The target was copper resistance protein C from Pseudomonadota.

Target sequence: MNTAKSWQFAAAGALGVAAMMMTELASAHAGLVKSVPGSRASLSRAPAQLELCFNEEIELKFSTVQLLAPDGAAVPVGASGFGSSKRCLAASLPALHQVGVYTVKYKVLSQDGHVVEYGYTFTLRPAAE

Starting binder sequence: DDEFERLLQEFFRRLREEGRNPEDIRAAQQNPAFMAQMREDYEFMLRRLQWLRENPEGTGMNEAELQALAVKILMRRMELAFEQFVRALRAAQQ

In silico complex, binder last:
């Protein structure tokens, strides 16, 4: 192989591996593109559902979300389904009454085989009068 | 060994049936880095299959269904690798 092609395929092997590694890092880079409520959102009204959207289509049967109330107790969330697309996980919520910081924990299997397991928070403030 | 070769040939067969450029397919088949990536993706699939077996929470999937999902993951990874390879090949031709 000439140096440019060998470097590009060795480098494309290395850069291809690095680009695939960077693609895998971008995918493994929390994997979450957006959520509703957003990470660290401060809300005056309790949300009725969670929606978490990822950078790849997800395998719903192997994807879950949990919610912890400010006192650490698990909130019973509804069955998980697709949200606005096959990249999004959605679950309905019961009425949330506790004021404070809620923790969302998720485990998601993407179609390319990555497993993403992380969490984020949002805060529910007292209702404004 | 035999399973890897079967799945790899299945992948290339799918590319041909999809009408992908035969010269690109041949280039990938002849490229050692691409072929090494295919073996790495196969090994990844085996690890993911084990993960699927160990994480059967509420799925109801039997072994055949888990294996089919693992193969689906492999085919997606091989497709992504091929797309990246073709992009790199085109850039080298510029």
């Amino acid at each position: 192989m000439n140096t440019a092609k060998s470097w590009q395929f060795a480098a494309a092997g290395a850069l291809g591996v690095a680009a695939m590694m960077m693609t895998e890092l971008a995918s493994a880079h929390a994997g979450l593109v957006k959520s509703v409520p957003g990470s660290r959102a401060s809300l005056s009204r309790a949300p009725a559902q969670l929606e978490l959207c990822f950078n790849e289509e997800i395998e719903l049967k192997f994807s879950t979300v949990q919610l912890l109330a400010p006192d650490g107790a698990a909130v019973p969330v509804g069955a998980s389904g697709f949200g606005s697309s096959k990249r999004c996980l959605a679950a309905s919520l019961p009425a949330l009454h506790q004021v404070g910081v809620y923790t969302v924990k998720y485990k998601v299997l993407s179609q390319d085989g990555h497993v993403v397991e992380y969490g984020y928070t949002f805060t529910l403030r007292p209702a404004a009068e | 060994d035999d399973e890897f070769e079967r799945l790899l040939q299945e992948f290339f067969r799918r590319l041909r049936e999809e009408g992908r450029n035969p010269e690109d397919i041949r280039a990938a088949q002849q490229n050692p880095a691409f072929m090494a990536q295919m073996r790495e993706d196969y090994e990844f699939m085996l690890r993911r299959l084990q993960w699927l077996r160990e994480n059967p929470e509420g799925t109801g999937m039997n072994e055949a269904e888990l294996q089919a999902l693992a193969v689906k993951i492999l085919m997606r990874r091989m497709e992504l690798a091929f797309e990246q390879f073709v992009r790199a090949l085109r850039a080298a031709q510029q």

Every structure and change in binding described here came from computation, and none was observed in an experiment.

The first mutant changed the binder's alanine 91 to leucine, in helix 4, where the alanine had no steady contact with the target. Computed binding stayed about level. The larger leucine found no partner either, and the starting design remained the parent.

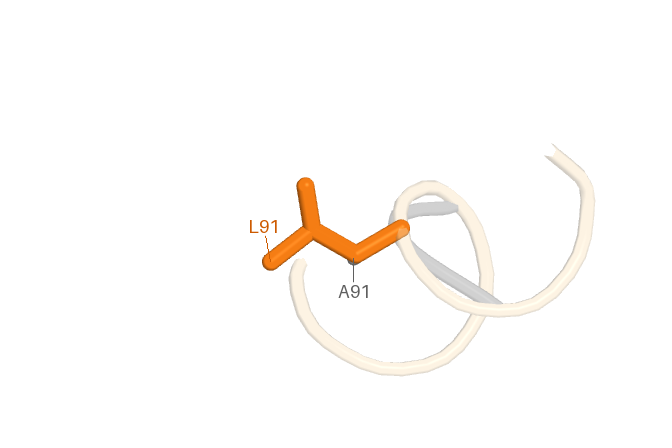
Alanine 91 to leucine, with the old binder overlaid on the new pose, the old side chain gray, the new one orange, and no target residue (otherwise blue) near enough to draw. In every panel, a dashed line is a polar contact in that particular model; the text follows the consensus of the predictions, so the two can differ.

The second mutant combined glutamate 5 to leucine, alanine 33 to glutamate, arginine 48 to lysine and lysine 72 to glutamine. The first two positions lacked steady contacts. Arg48 hydrogen-bonded to the backbone of target Gly113 and lay against it and Val115, while Lys72 formed a salt bridge with target Glu59. The mutant ranked far lower, had no reliable pose, and was dropped. Lysine keeps arginine's charge but not its reach or hydrogen-bonding geometry, which may have mattered.

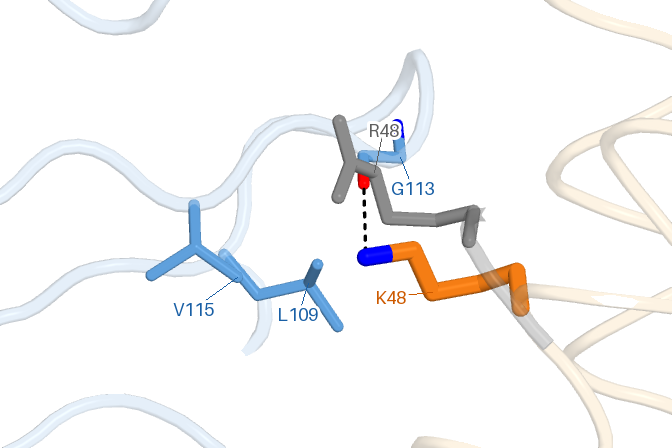
Arginine 48 to lysine, beside target Leu109, Gly113 and Val115.

Next came leucine 7 to lysine, at a helix 1 position with no lasting target contact. The ranking hardly moved. Lys7 also stayed clear, although the pose shifted and binder Gln37, Gln84 and Phe85 met target Met21, Glu24 and Val17, respectively. These extra contacts brought no evident benefit, and the parent stayed.

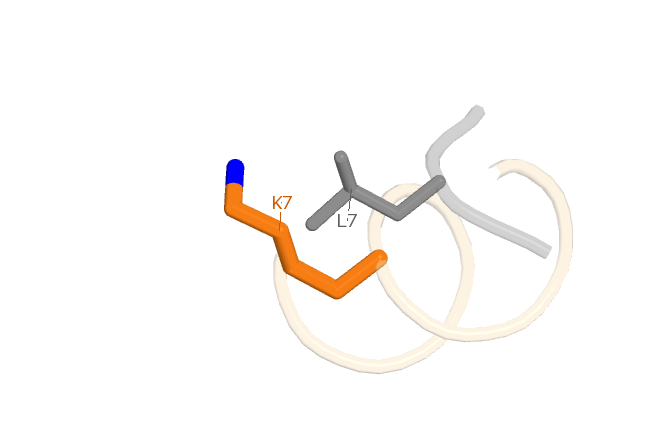
Leucine 7 to lysine, with no target residue close enough to show.

The fourth mutant carried leucine 52 to tyrosine, threonine 59 to methionine, lysine 72 to isoleucine and leucine 89 to methionine. Leu52 rested on target Phe62, the loop residue Thr59 on target Lys61 and Phe62, and Lys72 paired with Glu59; Leu89 had no steady partner. Computed binding fell sharply, and the model could not place the binder with confidence. Larger side chains may have crowded Phe62, though no mutation could be singled out. None was kept.

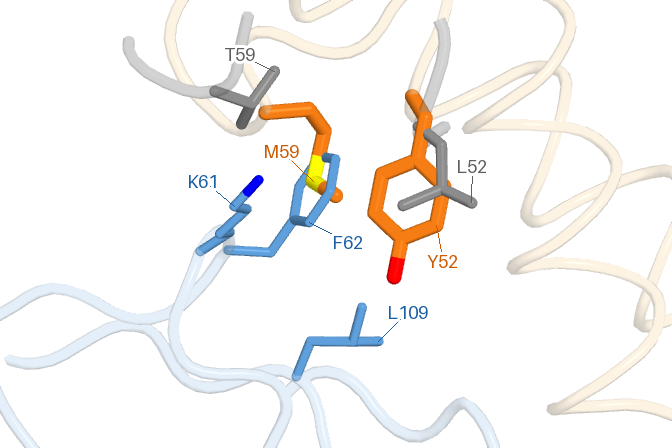
Leucine 52 to tyrosine and threonine 59 to methionine, overlaid on the parent's pose near target Lys61, Phe62 and Leu109.

The fifth changed aspartate 1 to asparagine, aspartate 41 to asparagine, glutamate 43 to proline and lysine 72 to arginine. Only Lys72 had a steady contact, its salt bridge to target Glu59. This mutant was predicted to bind more tightly and became the parent, carrying all four mutations forward. Arg72 merely grazed Glu59, and the other three made no steady contact, but the pose shifted and binder Trp51 reached target Leu109. That hydrophobic packing may have helped, as might shedding three negative charges opposite an acidic patch. The credit belonged to the set.

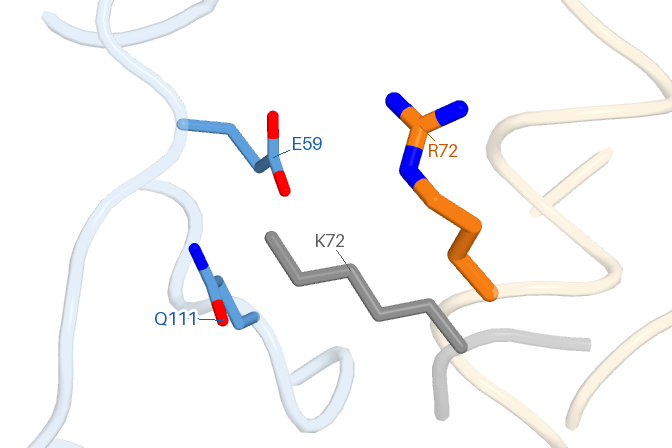
Lysine 72 to arginine, near target Glu59 and Gln111.

Then came glutamine 37 to glutamate, at a helix 3 position without a regular partner. It performed about like the parent in silico and was not retained. In a shifted pose, Glu37 and the binder's Ala33 and Phe85 lay against target Trp7. Once again, contacts near the target's N-terminus seemed to count for little.

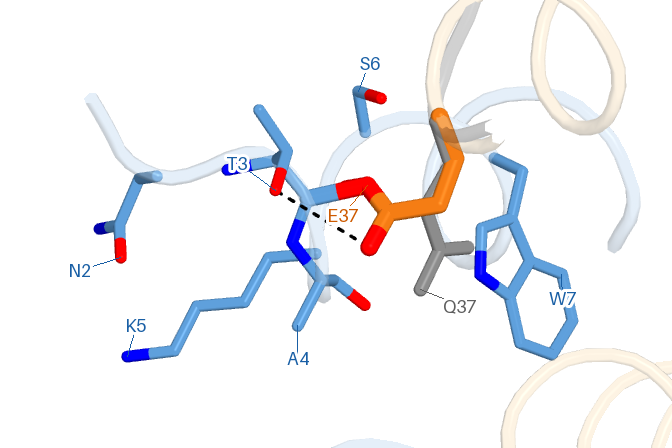
Glutamine 37 to glutamate, with the old binder overlaid on the new pose beside target residues Asn2 through Trp7.

The seventh mutant brought together glutamine 37 to lysine, methionine 61 to valine, arginine 77 to tyrosine and alanine 92 to valine. Met61 lay on target Phe62, and Arg77 packed against target Asp112 and hydrogen-bonded to its backbone. Ala92 brushed target Ala12, and Gln37 had no steady contact. The result was far inferior by the score, with no dependable pose, and was discarded. Tyrosine would remove a positive charge beside Asp112, and the shorter valine might not reach Phe62.

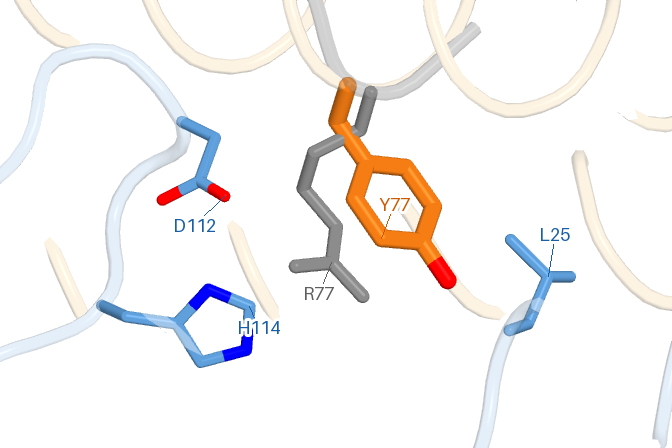
Arginine 77 to tyrosine, with target Leu25, Asp112 and His114.

The eighth made phenylalanine 34 to tyrosine, arginine 48 to histidine, leucine 52 to threonine and glutamine 93 to valine. Arg48 sat against target Gly113 and Leu52 against Phe62, while the other two had no steady contacts. It underperformed badly in silico, leaving the parent in place. No convincing pose emerged, but shorter side chains at 48 and 52 could plausibly have loosened helix 3 from the target.

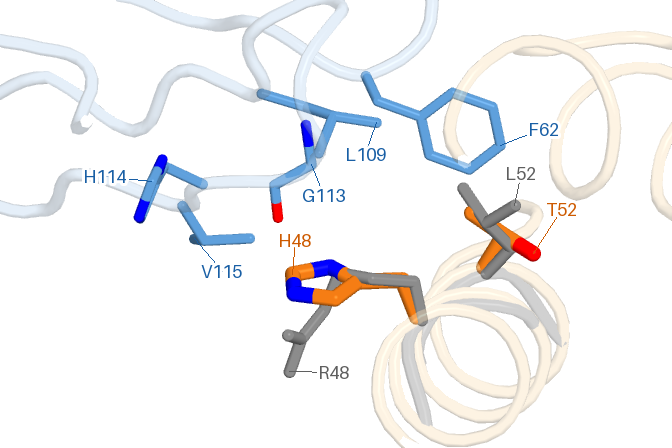
Arginine 48 to histidine and leucine 52 to threonine, overlaid on the parent's pose near target Phe62, Leu109 and Gly113 through Val115.

The ninth was proline 56 to alanine, in the binder's loop after helix 3, where the proline had no steady target contact. Computed binding went up, and this became the new parent. The pose shifted, and Ala56 just brushed target Phe62. So faint a contact hardly explained the gain; releasing proline's constraint on the backbone may have let the loop settle better.

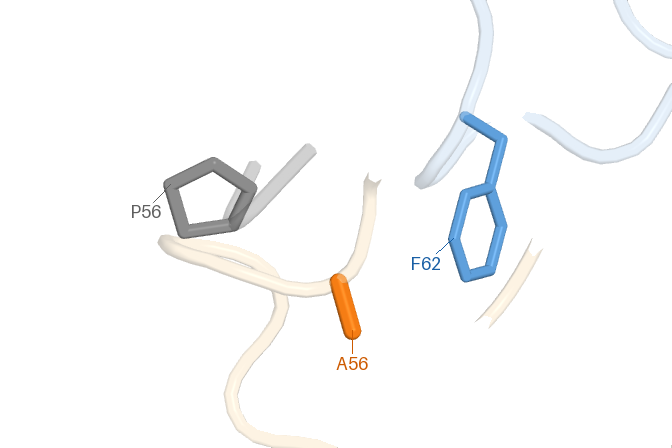
Proline 56 to alanine, next to target Phe62.

The tenth combined arginine 48 to leucine, leucine 52 to asparagine, alanine 56 to methionine and leucine 80 to glutamate. Arg48 hydrogen-bonded to target Gly113, Leu52 and, faintly, Ala56 touched Phe62, and Leu80 rested on Asp112. Predicted binding was much weaker, no pose was trustworthy, and the mutant was set aside. Leucine's side chain cannot donate a hydrogen bond, asparagine offers an aromatic ring little hydrophobic surface, and glutamate could repel Asp112. Any of these might have contributed.

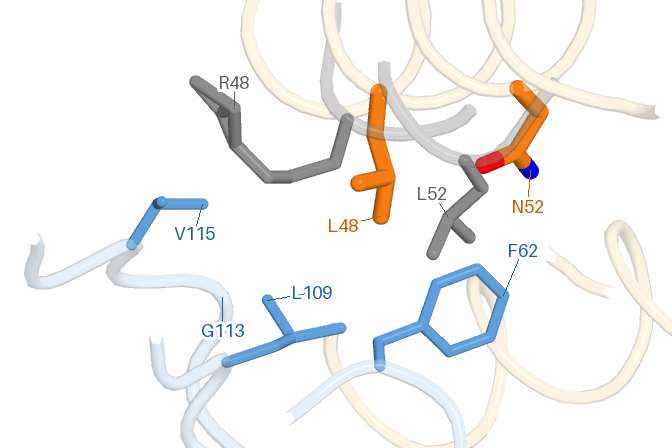
Arginine 48 to leucine and leucine 52 to asparagine, overlaid on the parent's pose beside target Phe62, Leu109, Gly113 and Val115.

The eleventh changed threonine 59 to tyrosine, in the binder loop lying on target Lys61 and Phe62. It ranked lower and was not adopted. Yet Tyr59 kept both contacts and added a hydrogen bond to the Lys61 backbone. In the shifted pose, binder Ala56 also packed against Phe62, and Arg72 formed a salt bridge with target Glu59. The contacts did not explain the loss; perhaps accommodating the ring cost more than they returned.

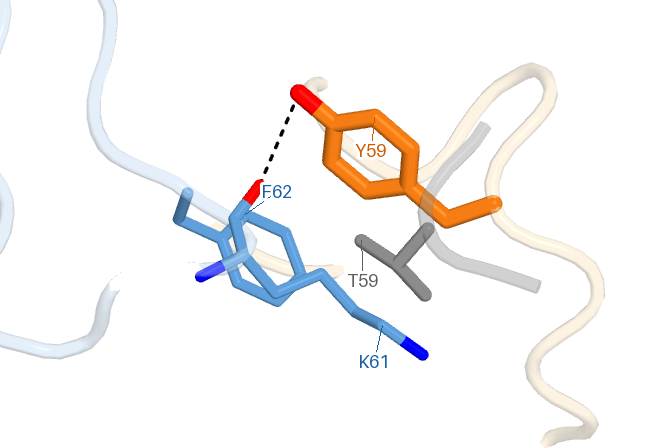
Threonine 59 to tyrosine, against target Lys61 and Phe62.

The twelfth carried alanine 33 to leucine, leucine 69 to histidine, isoleucine 73 to serine and arginine 77 to serine. Ala33 had no steady partner. Along helix 4, Leu69 met target Glu59 and Phe62, Ile73 covered Gly113, and Arg77 held the Asp112 backbone. Computed binding dropped steeply, with no credible pose, so the parent stood. Two small serines probably left much of this face unfilled.

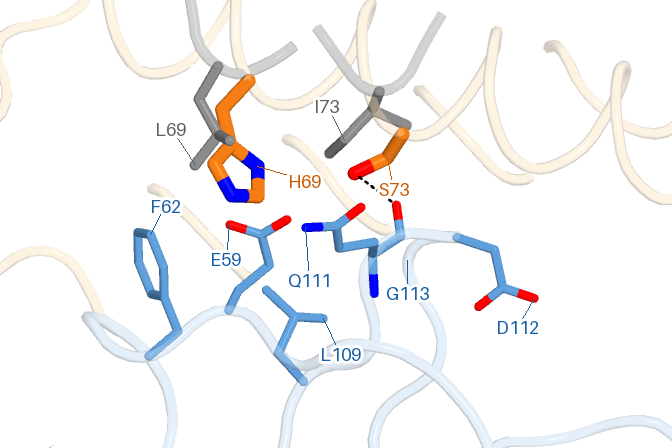
Leucine 69 to histidine and isoleucine 73 to serine, near target Glu59, Phe62, Leu109 and Gln111 through Gly113.

The thirteenth took leucine 69 to histidine alone, at that same contact with target Glu59 and Phe62. It was inferior by the score and was rejected. His69 touched both residues in a shifted pose, but a flat, polar ring probably suited the site less well than leucine. The loss was smaller than the previous mutant's, suggesting that the accompanying mutations there had added damage.

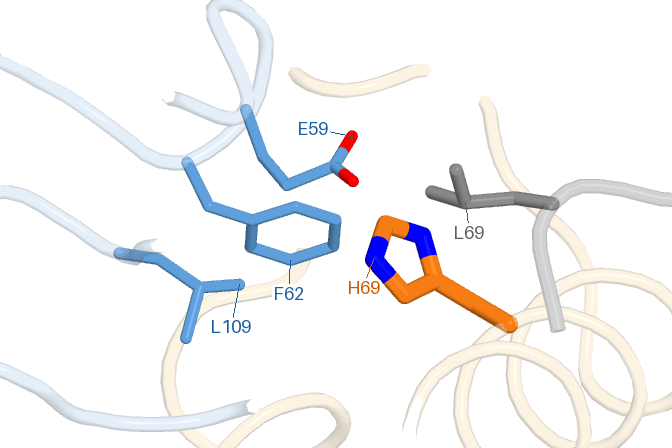
Leucine 69 to histidine, with target Glu59, Phe62 and Leu109.

The fourteenth made arginine 48 to lysine, leucine 52 to lysine, isoleucine 73 to leucine and arginine 77 to asparagine. The arginines hydrogen-bonded to the target backbone at Gly113 and Asp112, while Leu52 lay on Phe62 and Ile73 on Gly113. This mutant ranked far below the parent and was abandoned. Its pose was too uncertain to read, but it had plausibly disturbed both backbone bonds while putting a charge beside Phe62.

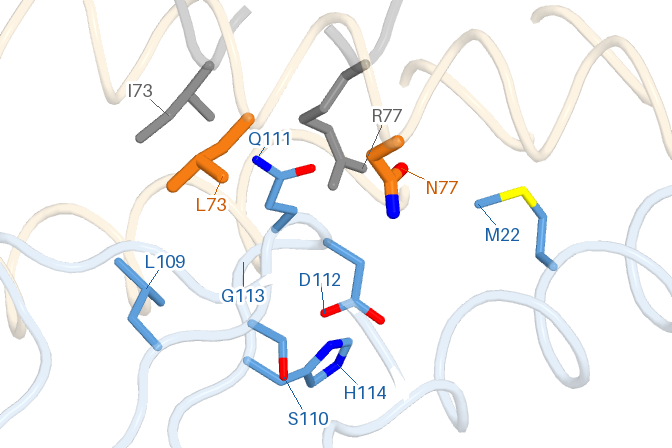
Isoleucine 73 to leucine and arginine 77 to asparagine, beside target Met22 and Leu109 through His114.

The fifteenth combined asparagine 55 to leucine, threonine 59 to tyrosine, methionine 61 to aspartate and arginine 77 to tyrosine. Asn55 touched target Phe62 and hydrogen-bonded to Lys107, Thr59 and Met61 lay against target Lys61 and Phe62, and Arg77 bonded to Asp112. It was predicted to bind far more weakly, lacked a reliable pose, and was not kept. Tyr59 alone had cost less, so lost hydrogen bonds or an aspartate beside Phe62 probably deepened the fall.

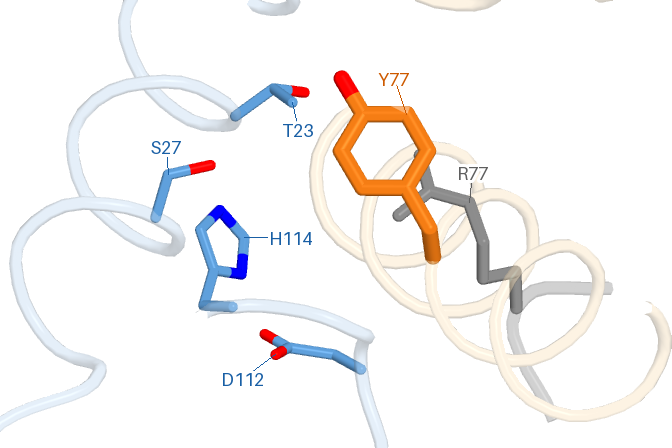
Arginine 77 to tyrosine, near target Thr23, Ser27, Asp112 and His114.

The sixteenth changed phenylalanine 44 to glutamine, leucine 66 to methionine, leucine 69 to methionine and arginine 77 to alanine. Phe44 rested on target Gly113, Leu66 grazed Phe62, Leu69 met Glu59 and Phe62, and Arg77 bonded to the Asp112 backbone. It greatly underperformed the parent in silico and was dropped. The pose shifted, and although Met69 kept its partners, Gln44 and Met66 had no steady contact and Ala77 only skimmed Asp112, without the hydrogen bond. A weakened hold on Asp112 and Gly113 seemed the likeliest cause.

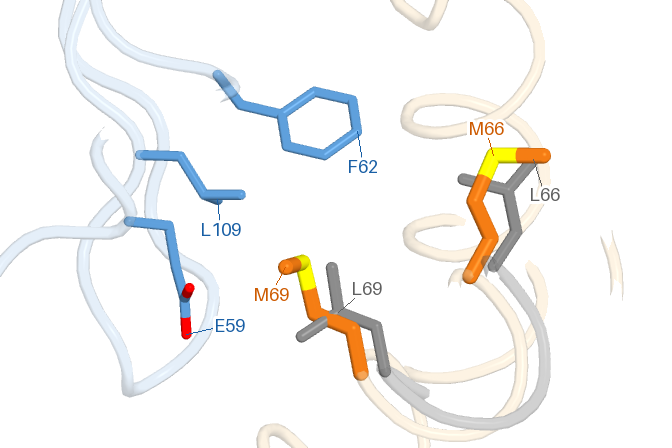
Leucine 69 to methionine and leucine 66 to methionine, with target Glu59, Phe62 and Leu109.

The best design was therefore the ninth mutant, which carried Asn1, Asn41, Pro43, Ala56 and Arg72. It ranked far higher than the start, and its interface was predicted with confidence.

Final binder sequence: NDEFERLLQEFFRRLREEGRNPEDIRAAQQNPAFMAQMRENYPFMLRRLQWLRENAEGTGMNEAELQALAVRILMRRMELAFEQFVRALRAAQQ

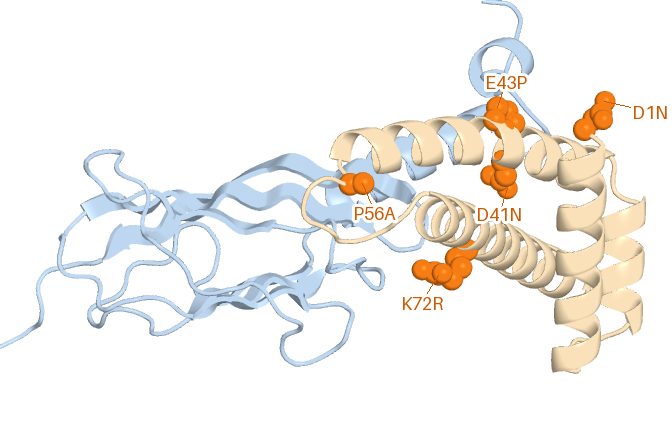
The whole final complex, with the target pale blue, the binder pale orange, and side chains that differ from the start as orange spheres.

Overall, the predictions favored a binder that held two target loops. Around target Phe62, they favored largely hydrophobic packing from binder Trp51, Leu52, Met61 and Leu69, with Trp51 extending to target Leu109 and Val115, and Asn55 hydrogen-bonding to Lys107. In the binder's loop, threonine was preferred to tyrosine at 59, and alanine to proline at 56.

At target Asp112 and Gly113, the favored design used Arg77 and Arg48 to hydrogen-bond to the backbone, Phe44, Ile73 and Leu80 for hydrophobic cover, and Arg76 for a salt bridge to target Glu56. Every mutant replacing Arg48, Leu52 or Arg77 ranked far lower, though always alongside other mutations. The predictions thus argued against shortening those arginines or putting polar groups in place of the leucines at Phe62, and gave little reason to pursue the target's N-terminal stretch or a salt bridge to its Glu59.